# Shaping a minibinder against lumazine synthase

How does a protein grip a surface crowded with charges that water already solvates well? This mostly helical site on 6,7-dimethyl-8-ribityllumazine synthase from *Pyrobaculum aerophilum* mixes acidic and basic side chains with a few hydrophobic ones. A binder has to cover the nonpolar patches without leaving buried polar groups unpartnered.

Target sequence: MVRLAIVVAEFNYDITQLMLQKAVEHAKFLGAEITYIVKTPGVYDIPMILKELVAKEEVDAVATLGAVIQGATKHDELVATQAARKILDIAVESGKPITLGIIGHGANRIQALERVEEYARRAVEAAVKMARRKKALREAKYNGSTVYID

Starting minibinder, 93 residues: SPADNGDEWTIAIVVVKNRYDPSAPTEVFLAIYRDGELQVFLEMRPEELIPIAEAALRELGFSDDDIRTVLDRGREHLADQSGQLRYLAVRIN

Computed backbone of the complex, before any changes:
Amino acid sequence: MVRLAIVVAEFNYDITQLMLQKAVEHAKFLGAEITYIVKTPGVYDIPMILKELVAKEEVDAVATLGAVIQGATKHDELVATQAARKILDIAVESGKPITLGIIGHGANRIQALERVEEYARRAVEAAVKMARRKKALREAKYNGSTVYID
Amino acid sequence: SPADNGDEWTIAIVVVKNRYDPSAPTEVFLAIYRDGELQVFLEMRPEELIPIAEAALRELGFSDDDIRTVLDRGREHLADQSGQLRYLAVRIN
Repeated sequence: MVRLAIVVAEFNYDITQLMLQKAVEHAKFLGAEITYIVKTPGVYDIPMILKELVAKEEVDAVATLGAVIQGATKHDELVATQAARKILDIAVESGKPITLGIIGHGANRIQALERVEEYARRAVEAAVKMARRKKALREAKYNGSTVYID
Repeated sequence: SPADNGDEWTIAIVVVKNRYDPSAPTEVFLAIYRDGELQVFLEMRPEELIPIAEAALRELGFSDDDIRTVLDRGREHLADQSGQLRYLAVRIN
């Protein structure tokens, strides 16, 4: 059973709270156990929390949820891009999957509402699948024929 | 009316159902935006939407005609049982 943590930014809470609800639903459907739900003030604050979460034995993977809405300043967009880059670095360094369910710059609020369920579900699904596939790859043995990990 | 000063208002009513558990309660969210900035965000039960939305719109000073429009569309939106996440957005300007 994959033990999943979820990190959700409070910035644009009207959007991200809905993403959290759909993420929880999908995690339950996949048979994952949610061990932590952490709210951060903004997307920029996510990497610091991830450093703590990946150190925990009871966390196999993390899904991150956030939204950056059209009309955001160039500063907000830069901050979101830098957060995403750092999130990838933490995932690789820790060896634990961390996925991005961040509705990106350029979405207005209606488009963001339209993307809530898809982005939240896909982030959770990818995190859970990657935890399973990483374990399967670690345990796999090459014997001269192509091994498929799926 | 709050819209008389050129502000653009959007009233969003979001109905959220659990995709996998039909016994889970349906949730409704009321979000009101002024020029894209969130002013009101309330979670409630479906039966609470009409009275709460009416009260919120009156508190903000919307006209009877604008309130009626939002509530009529809200009633229609609640009656639609399709979908697992449905939103209605009403613009007032």

All structures and outcomes here come from comparing computer predictions, and none is measured. Each design is built on the best design so far and judged against it, and every replacement is in the binder.

## Arg19Tyr/Leu38Pro

The binder's loop residue Arg19 forms a salt bridge with target Glu117, lies against Arg121 and hydrogen-bonds through its backbone to Glu25. Binder Leu38, on strand 3, rests on target Asp14. What does Arg19Tyr/Leu38Pro do?

Prediction: The pair is computed to be strongly unfavorable, and the binder has no reliable placement. Tyrosine cannot keep the salt bridge and proline may disrupt the strand, but their effects cannot be separated.

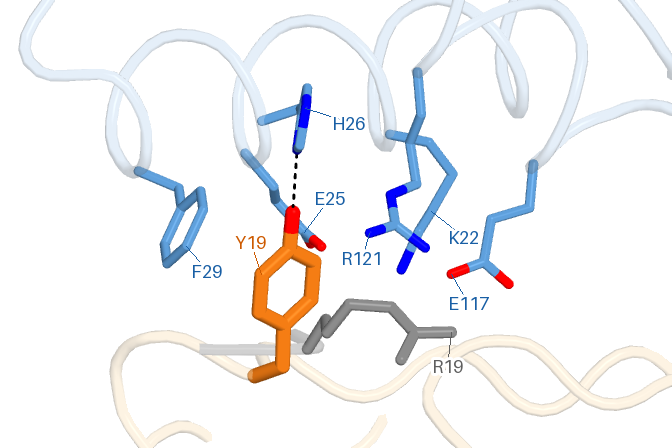
Arg19Tyr, with the old side chain gray, the new one orange and target residues, including Glu25, Glu117 and Arg121, blue. Throughout, dashed lines are the polar contacts of just the one model drawn; the text goes by what most predictions agree on, which may be fewer bonds.

## Phe41Tyr

Binder Phe41, on strand 3, sits against target Tyr13 and Asp14. How does Phe41Tyr, which adds a hydroxyl, fare?

Prediction: It comes out far behind the starting design, with no trustworthy model of the complex. One possibility is that the hydroxyl lacks room or a partner where the ring meets the target.

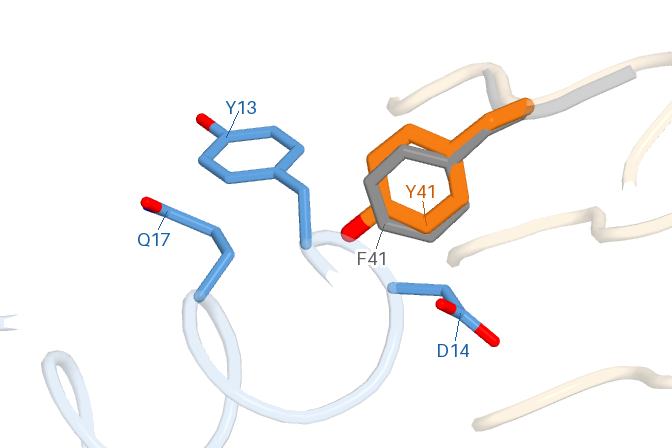
Phe41Tyr laid onto the earlier design's pose, beside target Tyr13, Asp14 and Gln17.

## Leu85Tyr

On strand 4, binder Leu85 touches target Lys22 and Val116. What follows from Leu85Tyr?

Prediction: This design is much more likely to bind, by the model, and becomes the best design so far. Tyr85 keeps both contacts, reaches target Glu117 and hydrogen-bonds to the backbone of target Leu113. Binder Phe41 also gains contact with target Gln17. The ring probably preserves leucine's nonpolar packing while holding its hydroxyl within reach of a backbone partner.

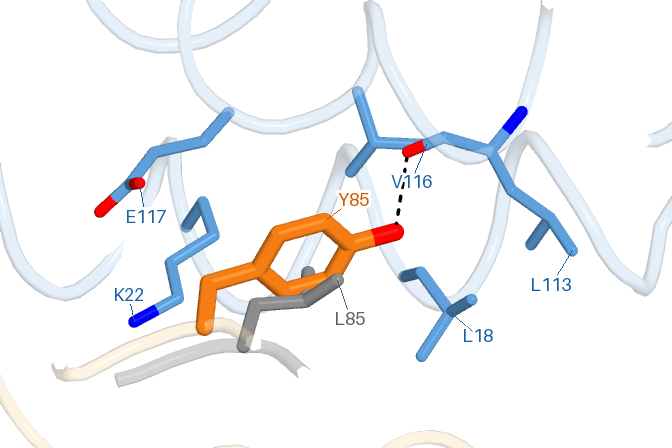
Leu85Tyr among target Lys22, Leu113, Val116 and Glu117.

## Tyr87Lys

Farther along that strand, binder Tyr87 now leans on target Glu114. What is the effect of Tyr87Lys?

Prediction: The design falls far behind, and the model cannot settle on a bound arrangement. Lysine might be expected to pair with the glutamate, so the contacts do not explain this result. A nearby opposite charge is no guarantee of a gain.

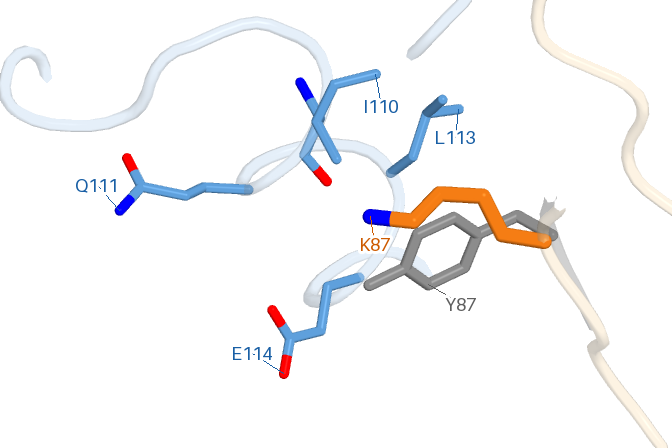
Tyr87Lys overlaid on the earlier design's pose, near target Ile110, Leu113 and Glu114.

## Gly36Asn

Gly36, in a binder loop, only grazes target Arg109. What happens with Gly36Asn?

Prediction: The replacement is computed to be favorable and is carried forward. Asn36 hydrogen-bonds to the target backbone at Gln70 and Arg109, and its own backbone bonds to Arg109. Elsewhere, binder Val14 gains contact with target Leu113, while binder Tyr20 loses a hydrogen bond to target Arg121. The short amide seems well suited to exposed backbone groups that glycine cannot reach.

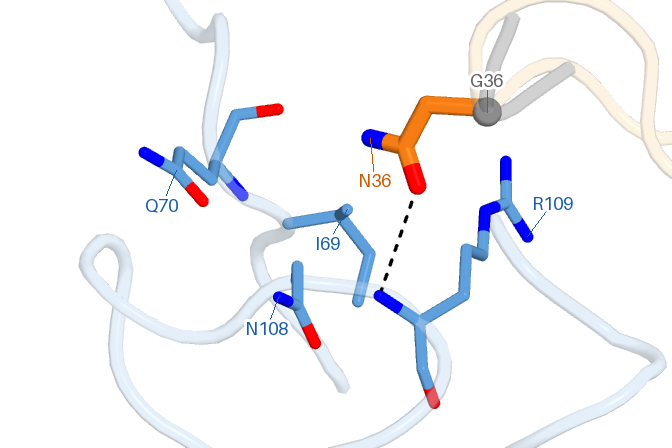
Gly36Asn beside target Ile69, Gln70, Asn108 and Arg109.

## Tyr33Arg

Binder Tyr33, on strand 2, lies against target Asp14 and Arg109 and hydrogen-bonds to the aspartate. How does Tyr33Arg compare?

Prediction: By the model, binding becomes far less likely, and no dependable pose emerges. Arginine could pair with target Asp14, but it also brings positive charge toward Arg109. A neutral ring tipped with a hydroxyl may suit these opposite neighbors better.

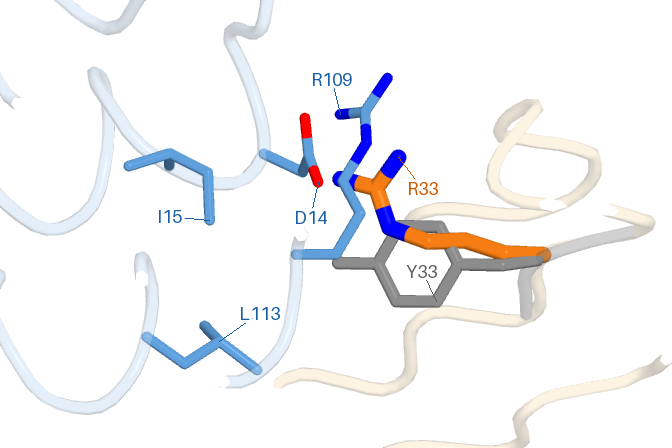
Tyr33Arg laid onto the earlier design's pose, with target Asp14, Ile15, Arg109 and Leu113.

## Asn18Leu

The binder's loop residue Asn18 rests against target Glu25. Where does Asn18Leu, similar in size but nonpolar, rank?

Prediction: It comes out behind. Leu18 still touches Glu25, but the binder loses Arg19's salt bridge to target Glu117, Tyr20's hydrogen bond to target His26 and Val14's contact with target Leu113. Tyr20 now meets target Lys28, which suggests that the loop shifts.

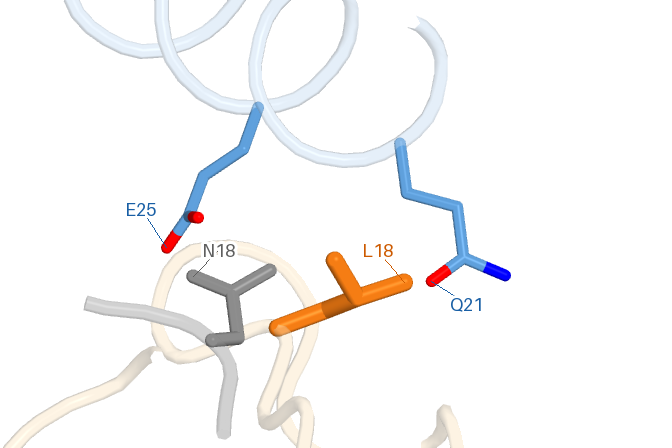
Asn18Leu near target Gln21 and Glu25.

## Ala31Phe

Binder Ala31, on strand 2, makes no consistent contact with the target. What comes of Ala31Phe?

Prediction: The design comes out ahead, so Phe31 joins Tyr85 and Asn36 in the best design so far. Its ring reaches target Asp14, Leu18 and Leu113, probably filling a partly hydrophobic space that alanine leaves open. Binder Phe29 gains contact with target Gln17, while binder Tyr33 gives up its packing against Asp14 but keeps the hydrogen bond.

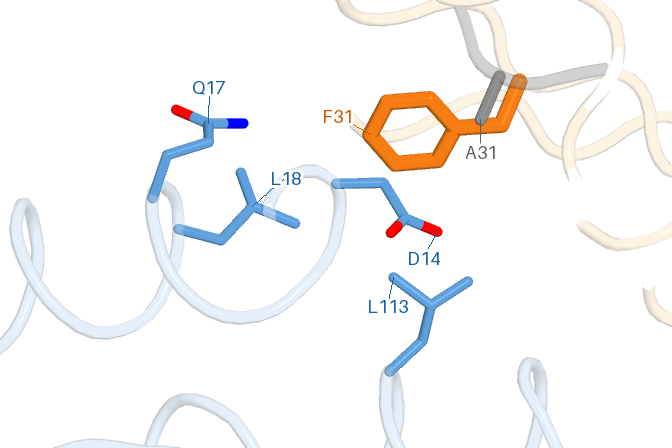
Ala31Phe among target Asp14, Gln17, Leu18 and Leu113.

## Asn18His

Binder Asn18 still contacts target Glu25. What does the imidazole ring of Asn18His do?

Prediction: The computed effect is strongly unfavorable. His18 lies against target Gln21 and hydrogen-bonds to it, while binder Asn36 reaches target Asn108 and binder Tyr87 bonds to target Glu114. However, the hydrogen bonds from binder Tyr20 to target His26 and from binder Glu27 to Gln21 disappear. The new contacts may come at the price of a poorly seated loop.

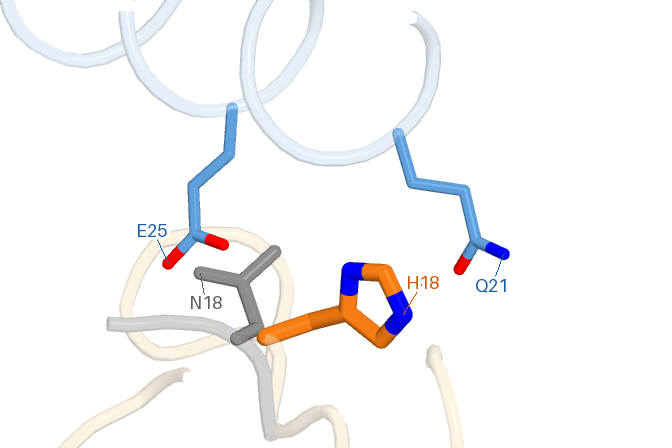
Asn18His beside target Gln21 and Glu25.

## Tyr87Glu

In the best design so far, binder Tyr87 touches target Leu113 and Glu114. How does Tyr87Glu fare?

Prediction: It comes out about level, and tyrosine stays. Glu87 lies against Glu114 despite their like charges and no longer contacts Leu113. Since lysine does far worse here, simple charge pairing does not account for this position.

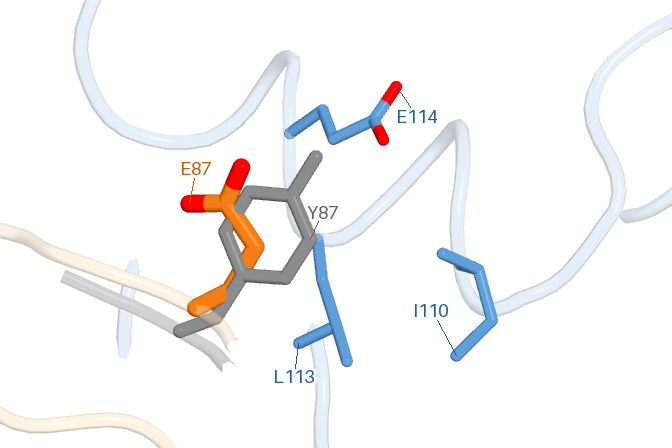
Tyr87Glu with target Ile110, Leu113 and Glu114.

## Lys17Tyr/Gln84Met

The binder's loop residues Lys17 and Gln84 each hydrogen-bond through their backbone to target Lys22. What results from Lys17Tyr/Gln84Met?

Prediction: This design is far less likely to bind, by the model, and its position on the target is uncertain. Side chains influence loop shape, so replacing them could disturb even backbone contacts. Either replacement, or both, may be responsible.

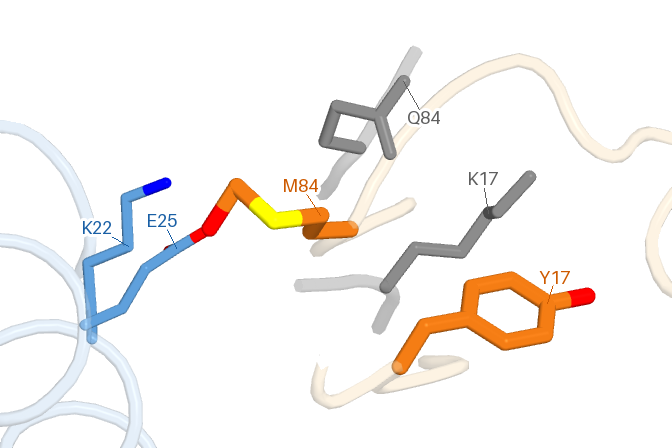
Lys17Tyr/Gln84Met near target Lys22 and Glu25.

## Tyr33Arg alongside Phe31

With Phe31 nearby, binder Tyr33 hydrogen-bonds to target Asp14 and rests on Arg109. What does Tyr33Arg do in this setting?

Prediction: It is again computed to be highly unfavorable, with no convincing complex. The same outcome in both settings supports the inference that tyrosine's mix of packing and hydrogen bonding matters here.

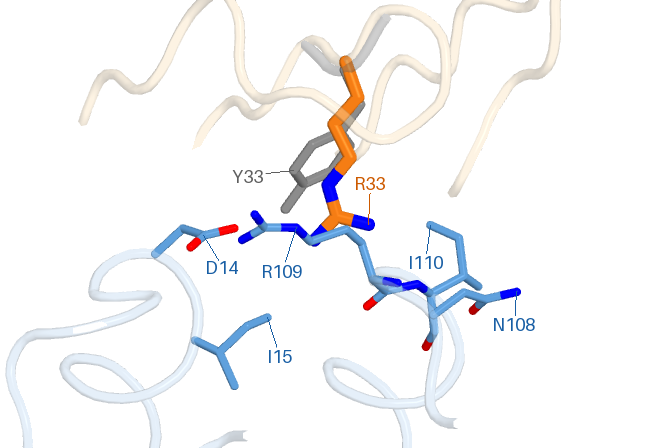
Tyr33Arg overlaid on the earlier design's pose, near target Asp14, Asn108, Arg109 and Ile110.

## Leu38Ser

Binder Leu38 lies against target Asp14. What is the effect of Leu38Ser, with its small polar side chain?

Prediction: The replacement is computed to be roughly neutral and is not kept. Ser38 loses the Asp14 contact and only brushes target Arg109, so leucine's packing appears to contribute little. This does not show that proline would be tolerated, since proline also constrains the backbone.

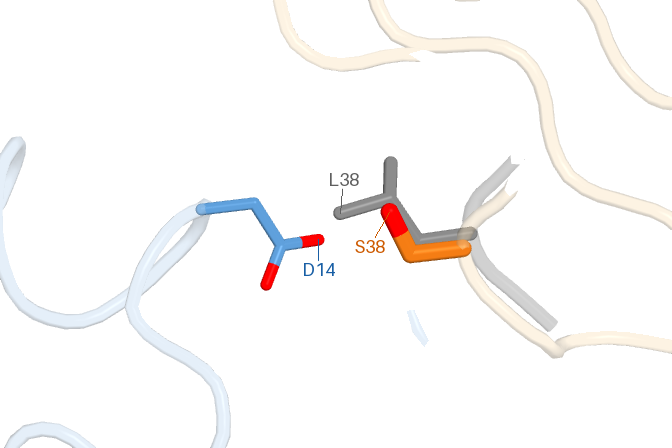
Leu38Ser beside target Asp14.

## Phe29Thr

On strand 2, binder Phe29 covers target Gln17 and Leu18. Where does Phe29Thr rank?

Prediction: It lands far behind. Thr29 scarcely reaches Leu18, binder Glu27 loses its hydrogen bond to target Gln21, and binder Tyr87 parts from target Leu113. Threonine generally suits strands, but it is probably too small to cover this patch.

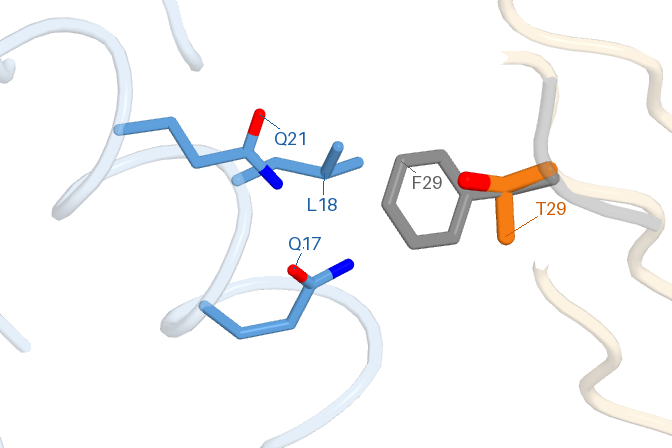
Phe29Thr with target Gln17, Leu18 and Gln21.

## Asn18Ser

What happens when Asn18Ser shortens the binder side chain that touches target Glu25 while keeping it polar?

Prediction: Binding is less likely, by the model. Ser18 hardly meets Glu25, and binder Arg19 settles against that residue while losing its salt bridge to target Glu117. Binder Tyr20 trades its bond to target His26 for contact with target Lys28, and binder Asn36 reaches target Asn108. Leucine, histidine and serine all cost the His26 bond, suggesting that asparagine helps position the loop.

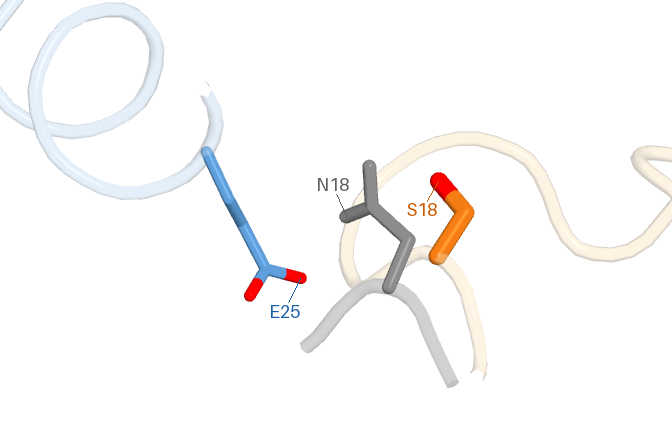
Asn18Ser beside target Glu25.

## Glu27Gln/Tyr87Val

Binder Glu27, on strand 2, hydrogen-bonds to target Gln21, and binder Tyr87 contacts target Leu113 and Glu114. How does Glu27Gln/Tyr87Val compare?

Prediction: The pair comes out ahead and gives the new best design so far. Val87 keeps both contacts, while Gln27 only skims Gln21. Binder Asn36 gains packing against target Arg109, and binder Gln84 loses its backbone bond to target Lys22. These contacts do not clearly explain the gain. Valine's preference for strands or the removal of a negative charge could help, but neither replacement is tested alone.

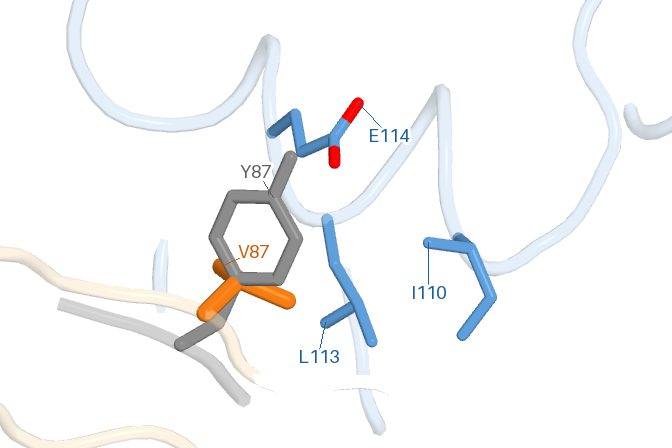
Tyr87Val near target Ile110, Leu113 and Glu114.

## Ser23Asp/Asn36Asp

The binder's loop residue Ser23 has no lasting target contact, while its Asn36 bonds to the target backbone at Gln70 and Arg109 and rests on that arginine. What does Ser23Asp/Asn36Asp do?

Prediction: The design is about as likely to bind, by the model, and is not adopted. Asp23 makes no regular contact either. Asp36 keeps the interactions with Arg109 but loses the bond to Gln70, which may be dispensable or offset by the added charge near the arginine.

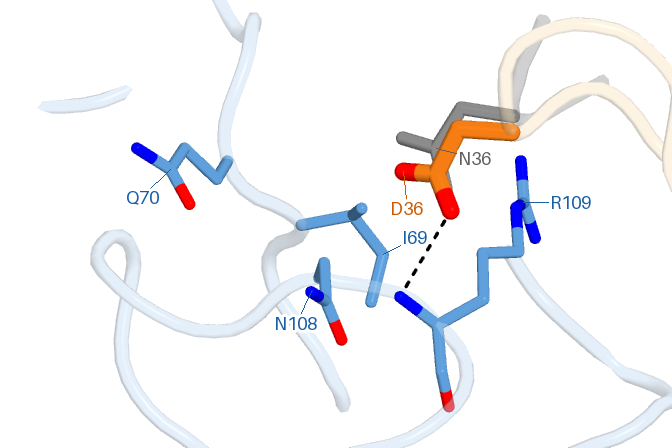
Asn36Asp with target Ile69, Gln70, Asn108 and Arg109.

## What does this target want from a binder?

The best design overall carries Glu27Gln/Ala31Phe/Gly36Asn/Leu85Tyr/Tyr87Val and comes out far ahead of the start in the prediction, with a confidently modelled interface.

Its sequence: SPADNGDEWTIAIVVVKNRYDPSAPTQVFLFIYRDNELQVFLEMRPEELIPIAEAALRELGFSDDDIRTVLDRGREHLADQSGQYRVLAVRIN

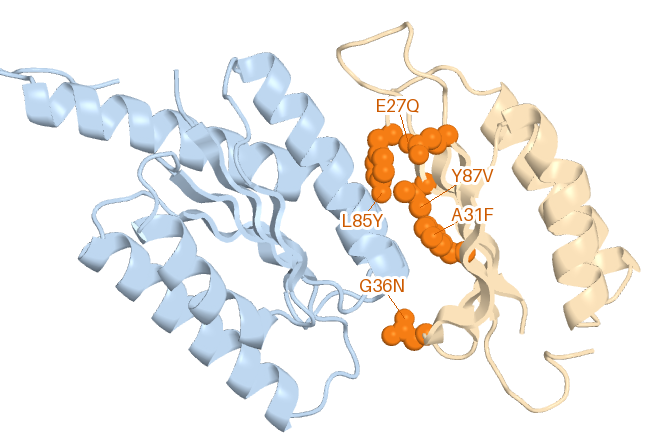
The whole final complex, with the target pale blue, the binder pale orange and side chains that differ from the start as orange spheres.

The predictions favor strands that present aromatic side chains to the target's helices. Phenylalanines at binder positions 29 and 31 cover the patch around target Leu18 and Leu113, and another at 41 meets target Tyr13. Tyrosine is favored where its hydroxyl has a partner: target Asp14 for binder position 33, and the backbone of target Leu113 for position 85.

In the binder's loops, the predictions favor a short hydrogen-bonding side chain at 36, facing target Arg109. They also favor asparagine at 18, which appears to hold Arg19 and Tyr20 near their target partners, Glu117 and His26. Valine at binder position 87 and glutamine at 27 are supported as a pair, and position 38 accepts either leucine or serine.

The predictions argue against shrinking binder Phe29 to threonine, adding a hydroxyl to Phe41 or replacing Asn18, and against the pairs Arg19Tyr/Leu38Pro and Lys17Tyr/Gln84Met. They also disfavor arginine at binder position 33 and lysine at 87, however inviting the target's nearby acidic residues look.